Target, a VRR-NUC domain-containing protein from Nocardiaceae: MTKANVENGVYRLIALHLRRKYPDVMFHFDLSGVHNPSRYSRGLYAELNGTRGWPDLHIAARSHPLFGSFIGLYIEIKADGTTIRKRDGSLVADPHIREQAEVIKRLNATGHYAAFGVGYQSCKQLIDAYLTGSAKEIVEF

Starting binder, a nanobody (VHH): QVQLQESGGGLVQAGGSLRLSCAVSGIIFLIYELYWYRQAPGKQRELVAIIMPVGLTEYADSAKGRFTISRDNTKNTVYLQMDNLKPEDTAVYYCNANQYGDRYWGQGTQVTVSS

Predicted starting complex, target first:
């Protein structure tokens, strides 16, 4: 099972969770960087999308007031077992992760909530906390 | 301007309890991981506990079962409840906020555990 196949499994579980629990919430997975079958399409994608490291998932909803005051949720989804931080709290050296972290920090600075989500359970916990404002889910996890 | 202010330190007898607090201002609290570190005289600073924005926690082996990290997102405050304190827990305790490498530190609060 490749790393990409494991991440696709996580995407499918998240999409199912969103459709079942939050049927009125709009969301979008950006898979264009992976599924551009022609040179022209890849060239156009790169021309139009100048920010590398854009998060995989966007939930186009305001946060629940008990969670905070955010205008949208972005999640960069990673497979279970992916290391984002070293034991000392510093960011791993992987240039792809560092690029994604910079986009996440810029989104956070403009009123969105943005984060890495490692594995389905972490992503689900974040989505539920963001949309429902449940202190029980934040505290219990 | 970012400020992290630790409080709740002091002198306590072995077996006692203390609750440390760290009030945070000047950042969006919810997007930061919060850490407690400690540094004893002549020793290197060591991790004690971590709490993620959505509440997942990690503990150093020396803290497991005795210390509890928590956060109150409405008060922008992170806590360290320390129970069954031992003389080896004597150290300056530091609060730290971290957003993927962007870190801020408090000035520390002294905890002294007498035997």
């Amino acid at each position: 099972m490749t790393k990409a196949n494991v991440e696709n499994g996580v995407y499918r579980l998240i999409a199912l969770h969103l459709r079942r629990k939050y049927p009125d919430v709009m969301f979008h997975f950006d898979l264009s960087g992976v599924h551009n079958p022609s040179r022209y399409s890849r060239g156009l994608y790169a021309e139009l999308n100048g920010t590398r490291g854009w998060p995989d998932l966007h939930i186009a909803a305001r946060s629940h007031p008990l969670f905070g005051s955010f205008i949208g949720l972005y999640i960069e989804i990673k497979a279970d077992g992916t290391t984002i931080r070293k034991r000392d709290g510093s960011l791993v050296a992987d240039p792809h992760i560092r690029e994604q972290a910079e986009v996440i920090k810029r989104l956070n600075a403009t009123g969105h909530y943005a984060a890495f989500g490692v594995g389905y359970q972490s992503c689900k916990q974040l989505i539920d906390a963001y949309l429902t404002g449940s202190a029980k889910e934040i505290v219990e996890f | 301007q970012v400020q992290l202010q630790e409080s709740g330190g002091g002198l306590v007898q072995a077996g006692g309890s203390l609750r440390l607090s760290c009030a945070v201002s000047g950042i969006i609290f919810l997007i930061y991981e919060l850490y407690w570190y400690r540094q004893a005289p002549g020793k290197q600073r060591e991790l004690v506990a971590i709490i993620m924005p959505v509440g997942l926690t990690e503990y150093a082996d020396s803290a497991k079962g005795r210390f509890t990290i928590s956060r109150d997102n409405t008060k922008n405050t992170v806590y360290l409840q320390m129970d069954n304190l031992k003389p080896e827990d004597t150290a300056v305790y530091y609060c730290n906020a971290n957003q993927y490498g962007d870190r801020y530190w408090g000035q520390g609060t002294q905890v002294t555990v007498s035997s």

The site spans the target's helix residues Ala101, Ile104, Lys105, Asn108, Gln125, Leu126 and Ala129, strand residues Tyr113, Ala115 and Phe116, and loop residues Phe67, Phe70, Ile84, Arg85 and Arg87 through Leu91. Numbering is sequential along each chain, with no antibody scheme. All structures and outcomes here are computed, and none has been measured. The starting nanobody is the first running best, and each mutant is made from and compared with the running best.

What does L30F + Y100W do to the starting nanobody? Computed binding goes down sharply, and no reliable pose emerges. Leu30 in CDR1 originally rests on the target's Phe67 and Phe70, while Tyr100 in CDR3 sits among the target's Ile84, Leu91, Ala101, Ile104 and Phe116. Larger rings may crowd these hydrophobic surfaces, but neither mutation can be blamed individually.

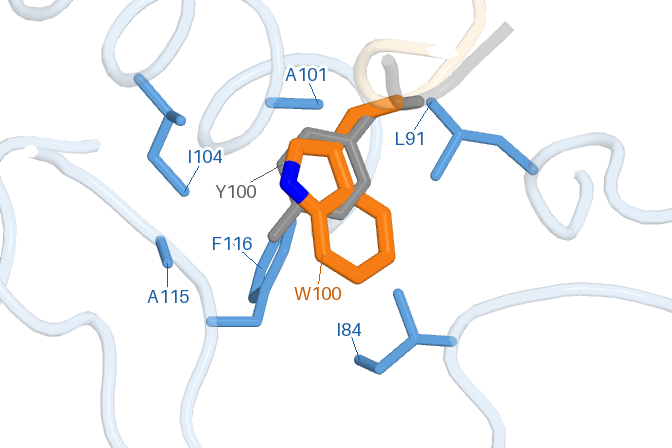
Y100W, with the old side chain in gray, the new one in orange, and target residues including Ile84, Leu91, Ile104 and Phe116 in blue. Only one of the repeated predictions is pictured each time, with dashes for its possible hydrogen bonds; only those that persist from model to model count as bonds in the text.

How does E58D, in CDR2, compare? Computed binding is about the same, and the running best stays. Glu58 forms a salt bridge with the target's Arg85, whereas the shorter aspartate makes no lasting contact. That bridge seems dispensable here.

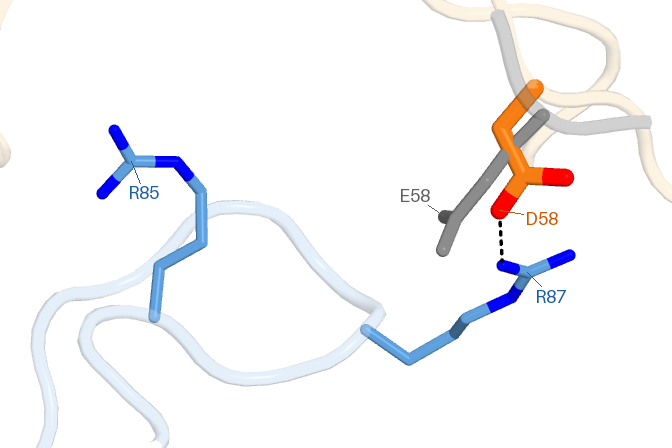
E58D beside the target's Arg85 and Arg87.

What happens with Y100L? The mutant is a comparable predicted binder and is not kept. Leucine gives up tyrosine's contact with the target's Ile84 and its hydrogen bond to the Phe116 backbone, but retains the other hydrophobic neighbours. It adds packing and a backbone hydrogen bond with the target's Lys105, while the binder's Gln99 loses its bond to the target's Asn108. A sizeable nonpolar side chain appears sufficient in this pocket.

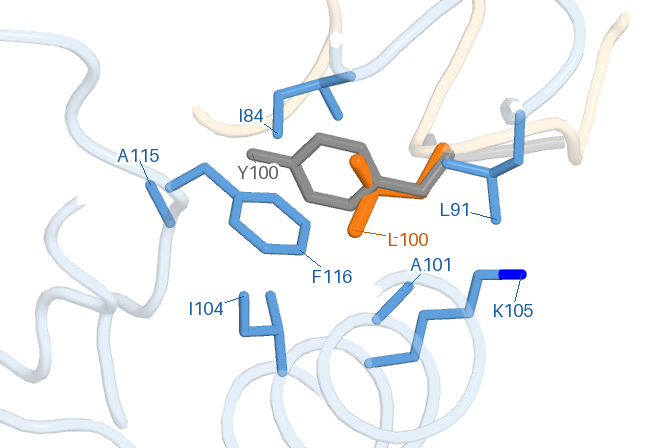
Y100L among the target's Ile84, Leu91, Ala101, Ile104, Lys105 and Phe116.

And N98W + Y100S? This is a far poorer predicted binder, with no dependable placement on the target. Asn98 in CDR3 normally hydrogen-bonds to the backbone of the target's Gly89. Tryptophan may be too bulky there, and serine may leave the pocket around position 100 unfilled. Either could account for the result.

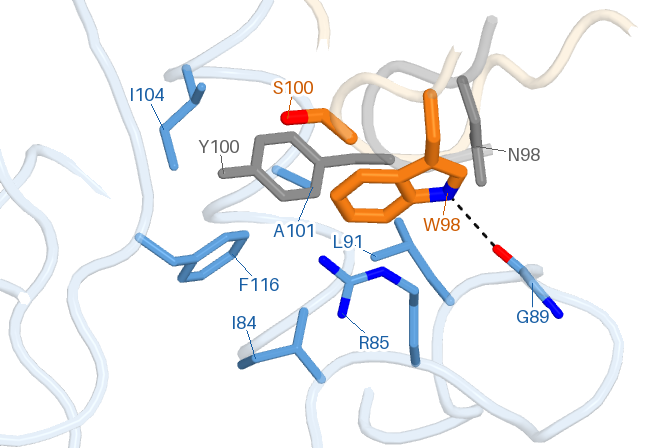
N98W + Y100S near the target's Gly89, Leu91, Ile104 and Phe116.

What is the effect of L30R? Computed binding goes up, and this mutant becomes the running best. Arginine still lies against the target's Phe67 and Phe70, and trades leucine's backbone hydrogen bond with the target's Tyr113 for a bond to the Phe67 backbone. The binder's Gln99 loses its bond to the target's Asn108. Arginine probably suits this patch because its long stem covers aromatic rings while its tip donates hydrogen bonds.

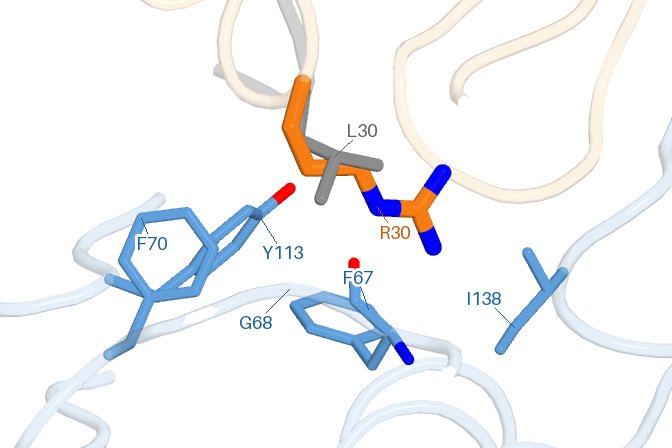
L30R next to the target's Phe67, Phe70 and Tyr113.

Where does E33D, in CDR1, leave the design? It gives a poorer predicted binder and is dropped. Both side chains only graze the target's Arg85, so the contacts do not explain the difference. Glutamate's longer reach toward that positive charge may matter.

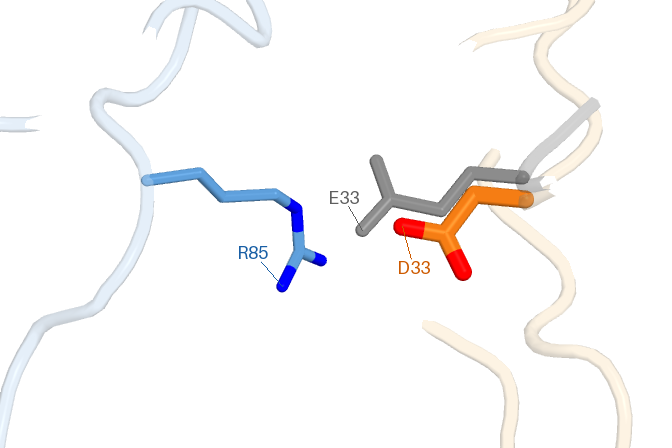
E33D with the target's Arg85.

How does R30S + G55N + L56I + D102S fare? Computed binding falls steeply, leaving no trustworthy pose. The mutant removes Arg30 from the aromatic patch and takes away the CDR3 residue Asp102, which forms a salt bridge with the target's Lys105. In CDR2, Gly55 has no stable contact to lose, and Leu56 only brushes the target's Glu140. The loss of Arg30 is a plausible cause, but it is not isolated.

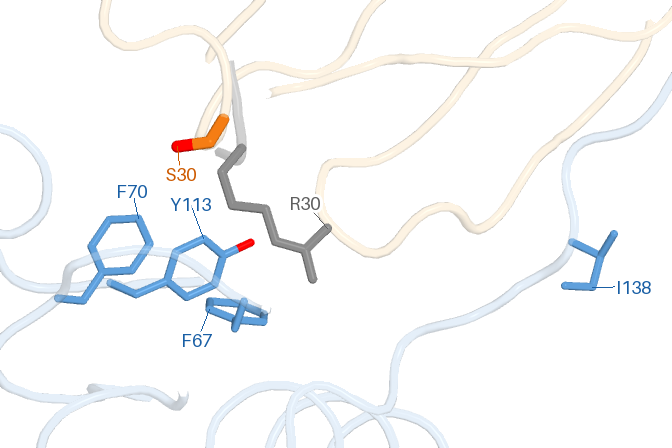
The R30S mutation by the target's Phe67, Phe70 and Tyr113.

What follows from R103H, in CDR3? Computed binding goes down, so Arg103 stays. Arginine hydrogen-bonds to the backbone of the target's Asp88, whereas histidine, shorter and mostly uncharged, holds no contact. The binder's Val54 gains a backbone hydrogen bond to the target's Gln125, which apparently does not compensate.

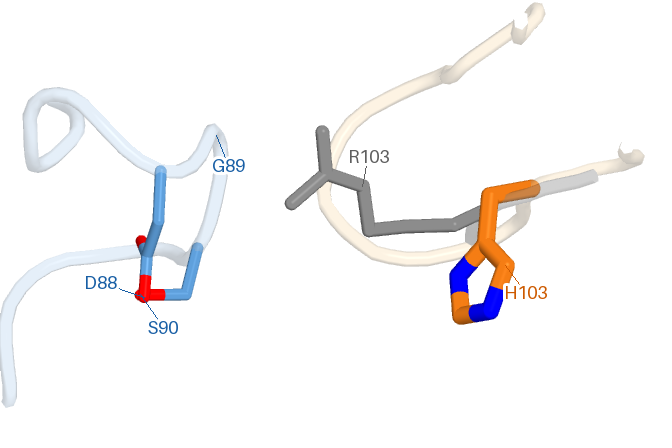
R103H near the target's Asp88, Gly89 and Ser90.

What about R30G + N98S? The result is a much poorer predicted binder that cannot be placed with confidence. Glycine has no side chain to lay on the target's Phe67 and Phe70, and serine may be too short to reproduce the bond from the binder's Asn98 to the target's Gly89. Their shares of the loss cannot be separated.

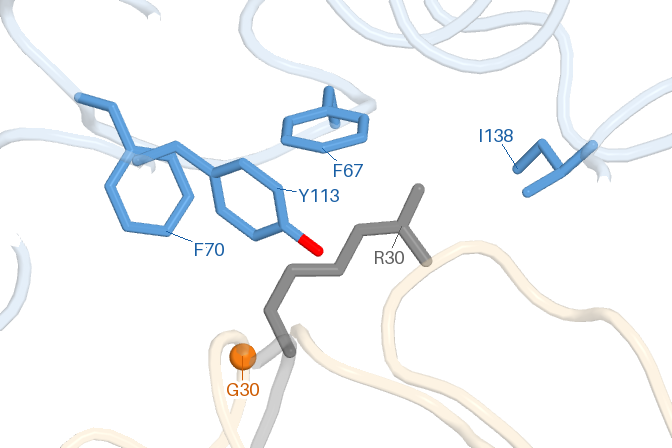
The R30G mutation beside the target's Phe67, Phe70 and Tyr113.

What does Y35L, in CDR1, bring? It makes a poorer predicted binder and is set aside. Tyr35 lies against the target's Gly89, while leucine merely skims the neighbouring Asp88. The binder's Gln99 regains its bond to the target's Asn108, but that seems not to be enough. Glycine leaves the target's backbone exposed, and a flat ring probably covers it better than a branched chain does.

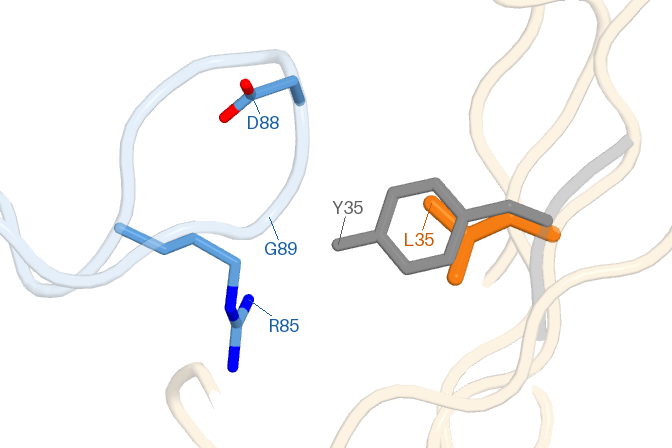
Y35L with the target's Arg85, Asp88 and Gly89.

How does N98G + Y100L turn out? Computed binding drops a long way. Gly98 loses asparagine's hydrogen bond to the target's Gly89, and the binder's Gln99 no longer rests on the target's Lys105. Leu100 sits much as it did in the single mutant. Since Y100L alone was neutral, albeit before Arg30 arrived, N98G is the likelier cause, perhaps through both the missing bond and a looser CDR3.

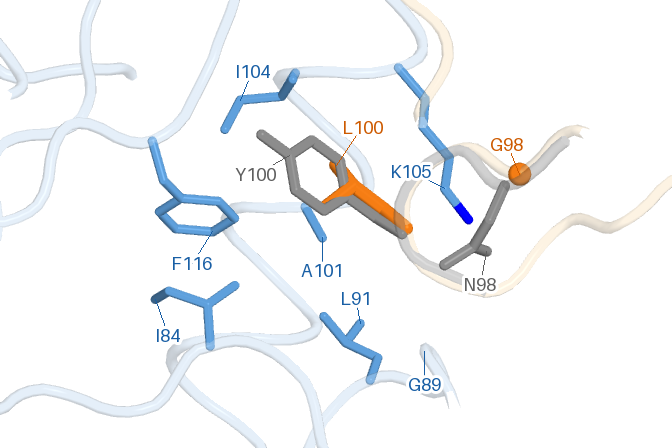
N98G + Y100L among the target's Gly89, Leu91, Ile104, Lys105 and Phe116.

What becomes of V54T + G55L + T57Y + Y100W? It is a far poorer predicted binder, with no convincing pose. In CDR2, Val54, which touches the target's Leu126, turns polar, and Gly55 and Thr57, which have no persistent contacts, become bulky. Tryptophan may again overfill the pocket at position 100, but it has only been tried alongside other mutations.

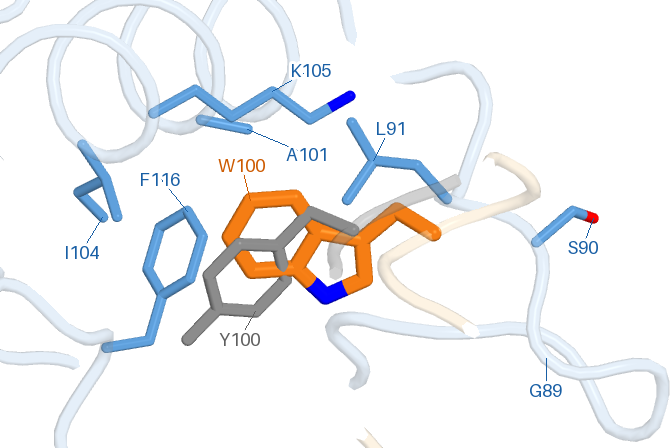
The Y100W mutation amid the target's Leu91, Ala101, Ile104, Lys105 and Phe116.

How does the design respond to I28T + V54L? Computed binding rises, giving a new running best. Thr28 in CDR1 touches the target's Phe70 just as isoleucine does. Leu54 extends valine's contact with the target's Leu126 to Phe67 and Gln125 as well. Elsewhere, the binder's Arg30 gains a salt bridge with the target's Glu137, and the binder's Gln99 bonds to the target's Asn108 again. Leucine's wider coverage is an appealing explanation, though neither mutation is tested alone.

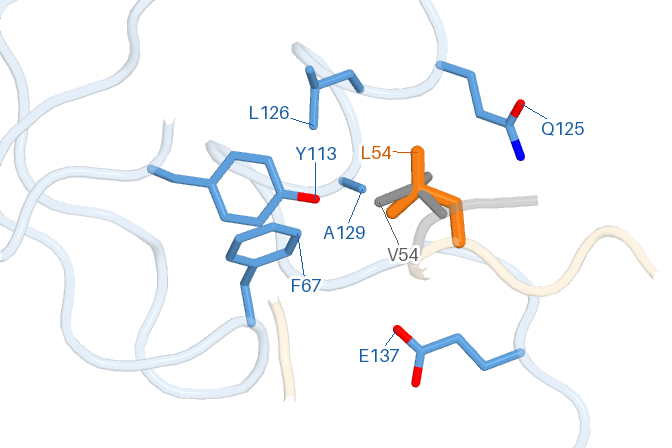
The V54L mutation near the target's Phe67, Gln125, Leu126 and Glu137.

What is the outcome of L54T + G101N? Computed binding goes down heavily. Thr54 loses all of leucine's packing and only grazes the target's Glu137. In CDR3, Gly101 scarcely meets the target's Gly89, whereas asparagine contacts the target's Ser90 and Leu91 and hydrogen-bonds to the Leu91 backbone. The binder's Tyr100 meanwhile gains a backbone bond to the target's Lys105 but leaves Ile84. Lost hydrophobic contact at 54, a shifted CDR3, or both may outweigh the new bonds.

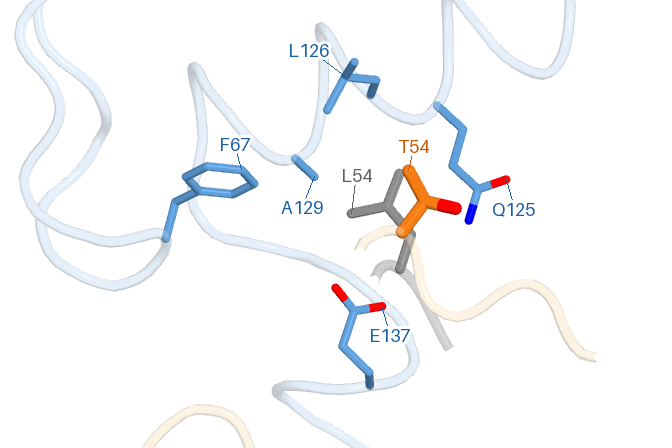
The L54T mutation by the target's Phe67, Gln125, Leu126 and Glu137.

What if R30L restores the original residue? The mutant is a poorer predicted binder, so arginine remains. Leucine keeps the packing against the target's Phe67, Phe70 and Tyr113, but lacks the hydrogen bond to the Phe67 backbone and the salt bridge with the target's Glu137. This agrees with the earlier L30R result and suggests that arginine's advantage lies in its polar tip.

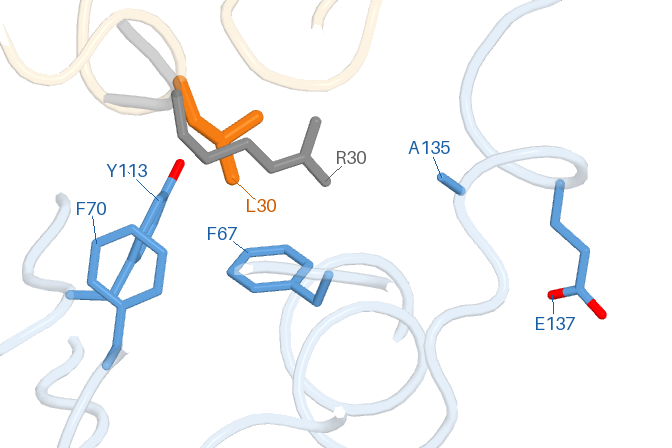
R30L against the target's Phe67, Phe70, Tyr113 and Glu137.

What comes of I50L + M52E + L56N + D102T? This is a better predicted binder and takes over as the running best. In CDR2, Ile50 and Met52 only brush the target's Arg85, whereas Leu50 packs against it and Glu52 forms a salt bridge with it. Asn56 lightly touches the target's Gln125, where leucine has no stable contact. Thr102 replaces aspartate's salt bridge to the target's Lys105 with a hydrogen bond. The binder's Tyr100 gains a backbone bond to that lysine, while its Arg30 loses the bridge to the target's Glu137. Better enclosure of Arg85 may drive the gain, but the credit belongs to the set.

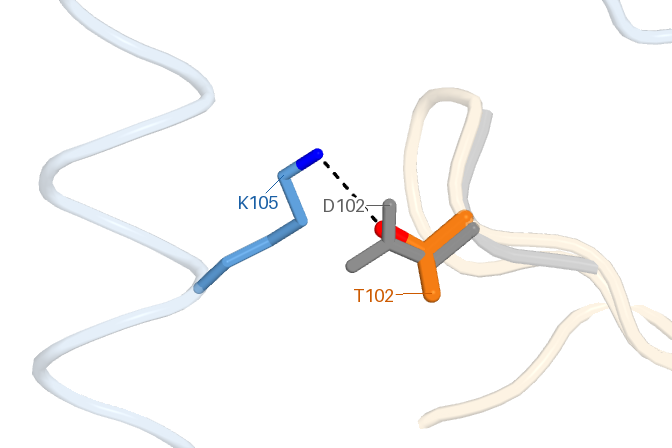
The D102T mutation next to the target's Lys105.

How does T28V compare? Computed binding is essentially unchanged, and Thr28 is retained. Both of these similarly shaped side chains rest on the target's Phe70, as the original isoleucine does, so the hydroxyl appears unimportant.

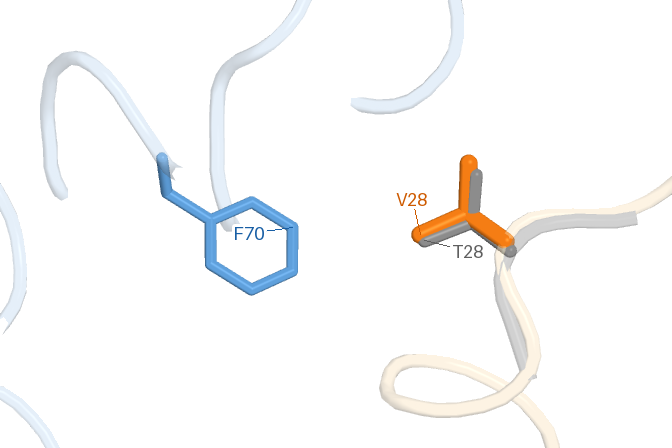
T28V beside the target's Phe70.

What does E33W + Y35F do? Computed binding goes down, and the running best stands. Glu33 by now forms a salt bridge with the target's Arg85, and tryptophan keeps only the packing. Phe35 still covers the target's Gly89 and also touches Asp88. The binder's Asn98 gains packing on Gly89, but its Arg103 loses the bond to the Asp88 backbone. The missing charge at 33 is a reasonable suspect, although the missing hydroxyl at 35 may contribute.

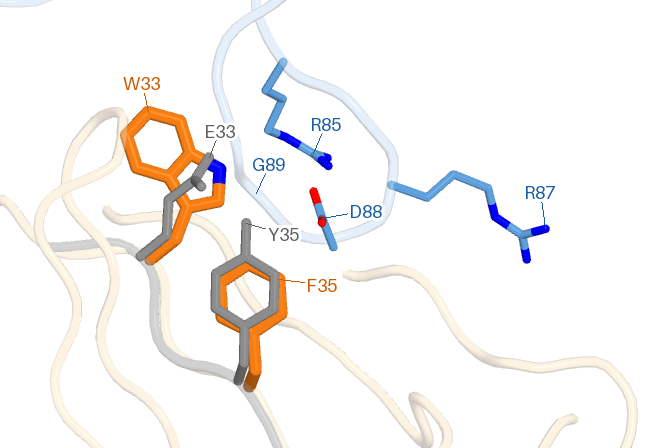
E33W + Y35F near the target's Arg85, Arg87, Asp88 and Gly89.

The overall best carries I28T + L30R + I50L + M52E + V54L + L56N + D102T. It is a far better predicted binder than the start, and its interface is modelled with confidence.

Its sequence: QVQLQESGGGLVQAGGSLRLSCAVSGITFRIYELYWYRQAPGKQRELVALIEPLGNTEYADSAKGRFTISRDNTKNTVYLQMDNLKPEDTAVYYCNANQYGTRYWGQGTQVTVSS

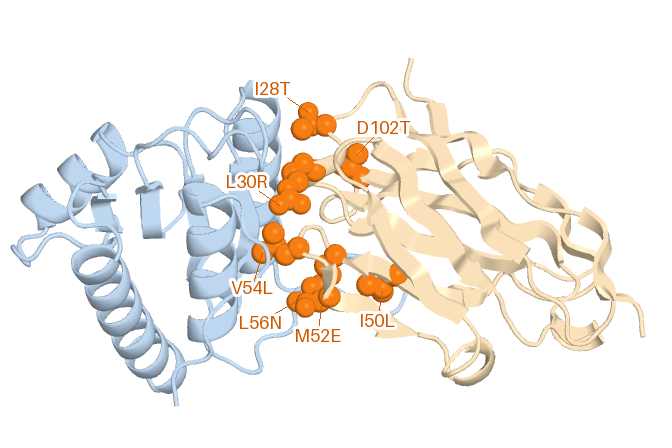
The whole final complex, with the target in pale blue, the binder in pale orange and the side chains that differ from the start as orange spheres.

On the target's aromatic patch of Phe67, Phe70 and Tyr113, the predictions favor arginine at binder position 30, which supplies both packing and hydrogen bonding. The binder's Ile31 packs alongside it, and position 28 accepts threonine or valine. Against the target's Gln125 and Leu126, they favor a hydrophobic residue at binder position 54, with leucine in the best design. The pocket lined by the target's Leu91, Ala101, Ile104 and Phe116 takes tyrosine or leucine at binder position 100.

Around the target's Arg85, the favored design offers acidic side chains, the binder's Glu33, Glu52 and Glu58, with Leu50 packed close by. Of these, Glu58 could be shortened without evident cost when tried. The backbone of the target's Asp88 and Gly89 is met by a flat ring at binder position 35 and by hydrogen bonds from the binder's Asn98, Arg103 and framework Tyr37. The target's Lys105 does not appear to need a salt bridge, since the binder's Thr102 serves with a hydrogen bond.

The predictions argue against shortening the binder's Glu33, putting leucine at 35 or histidine at 103, and returning to leucine at 30. On the weaker evidence of combined mutations, they also discourage replacing Asn98, placing a tiny residue at 30 or threonine at 54, and using tryptophan or serine at 100.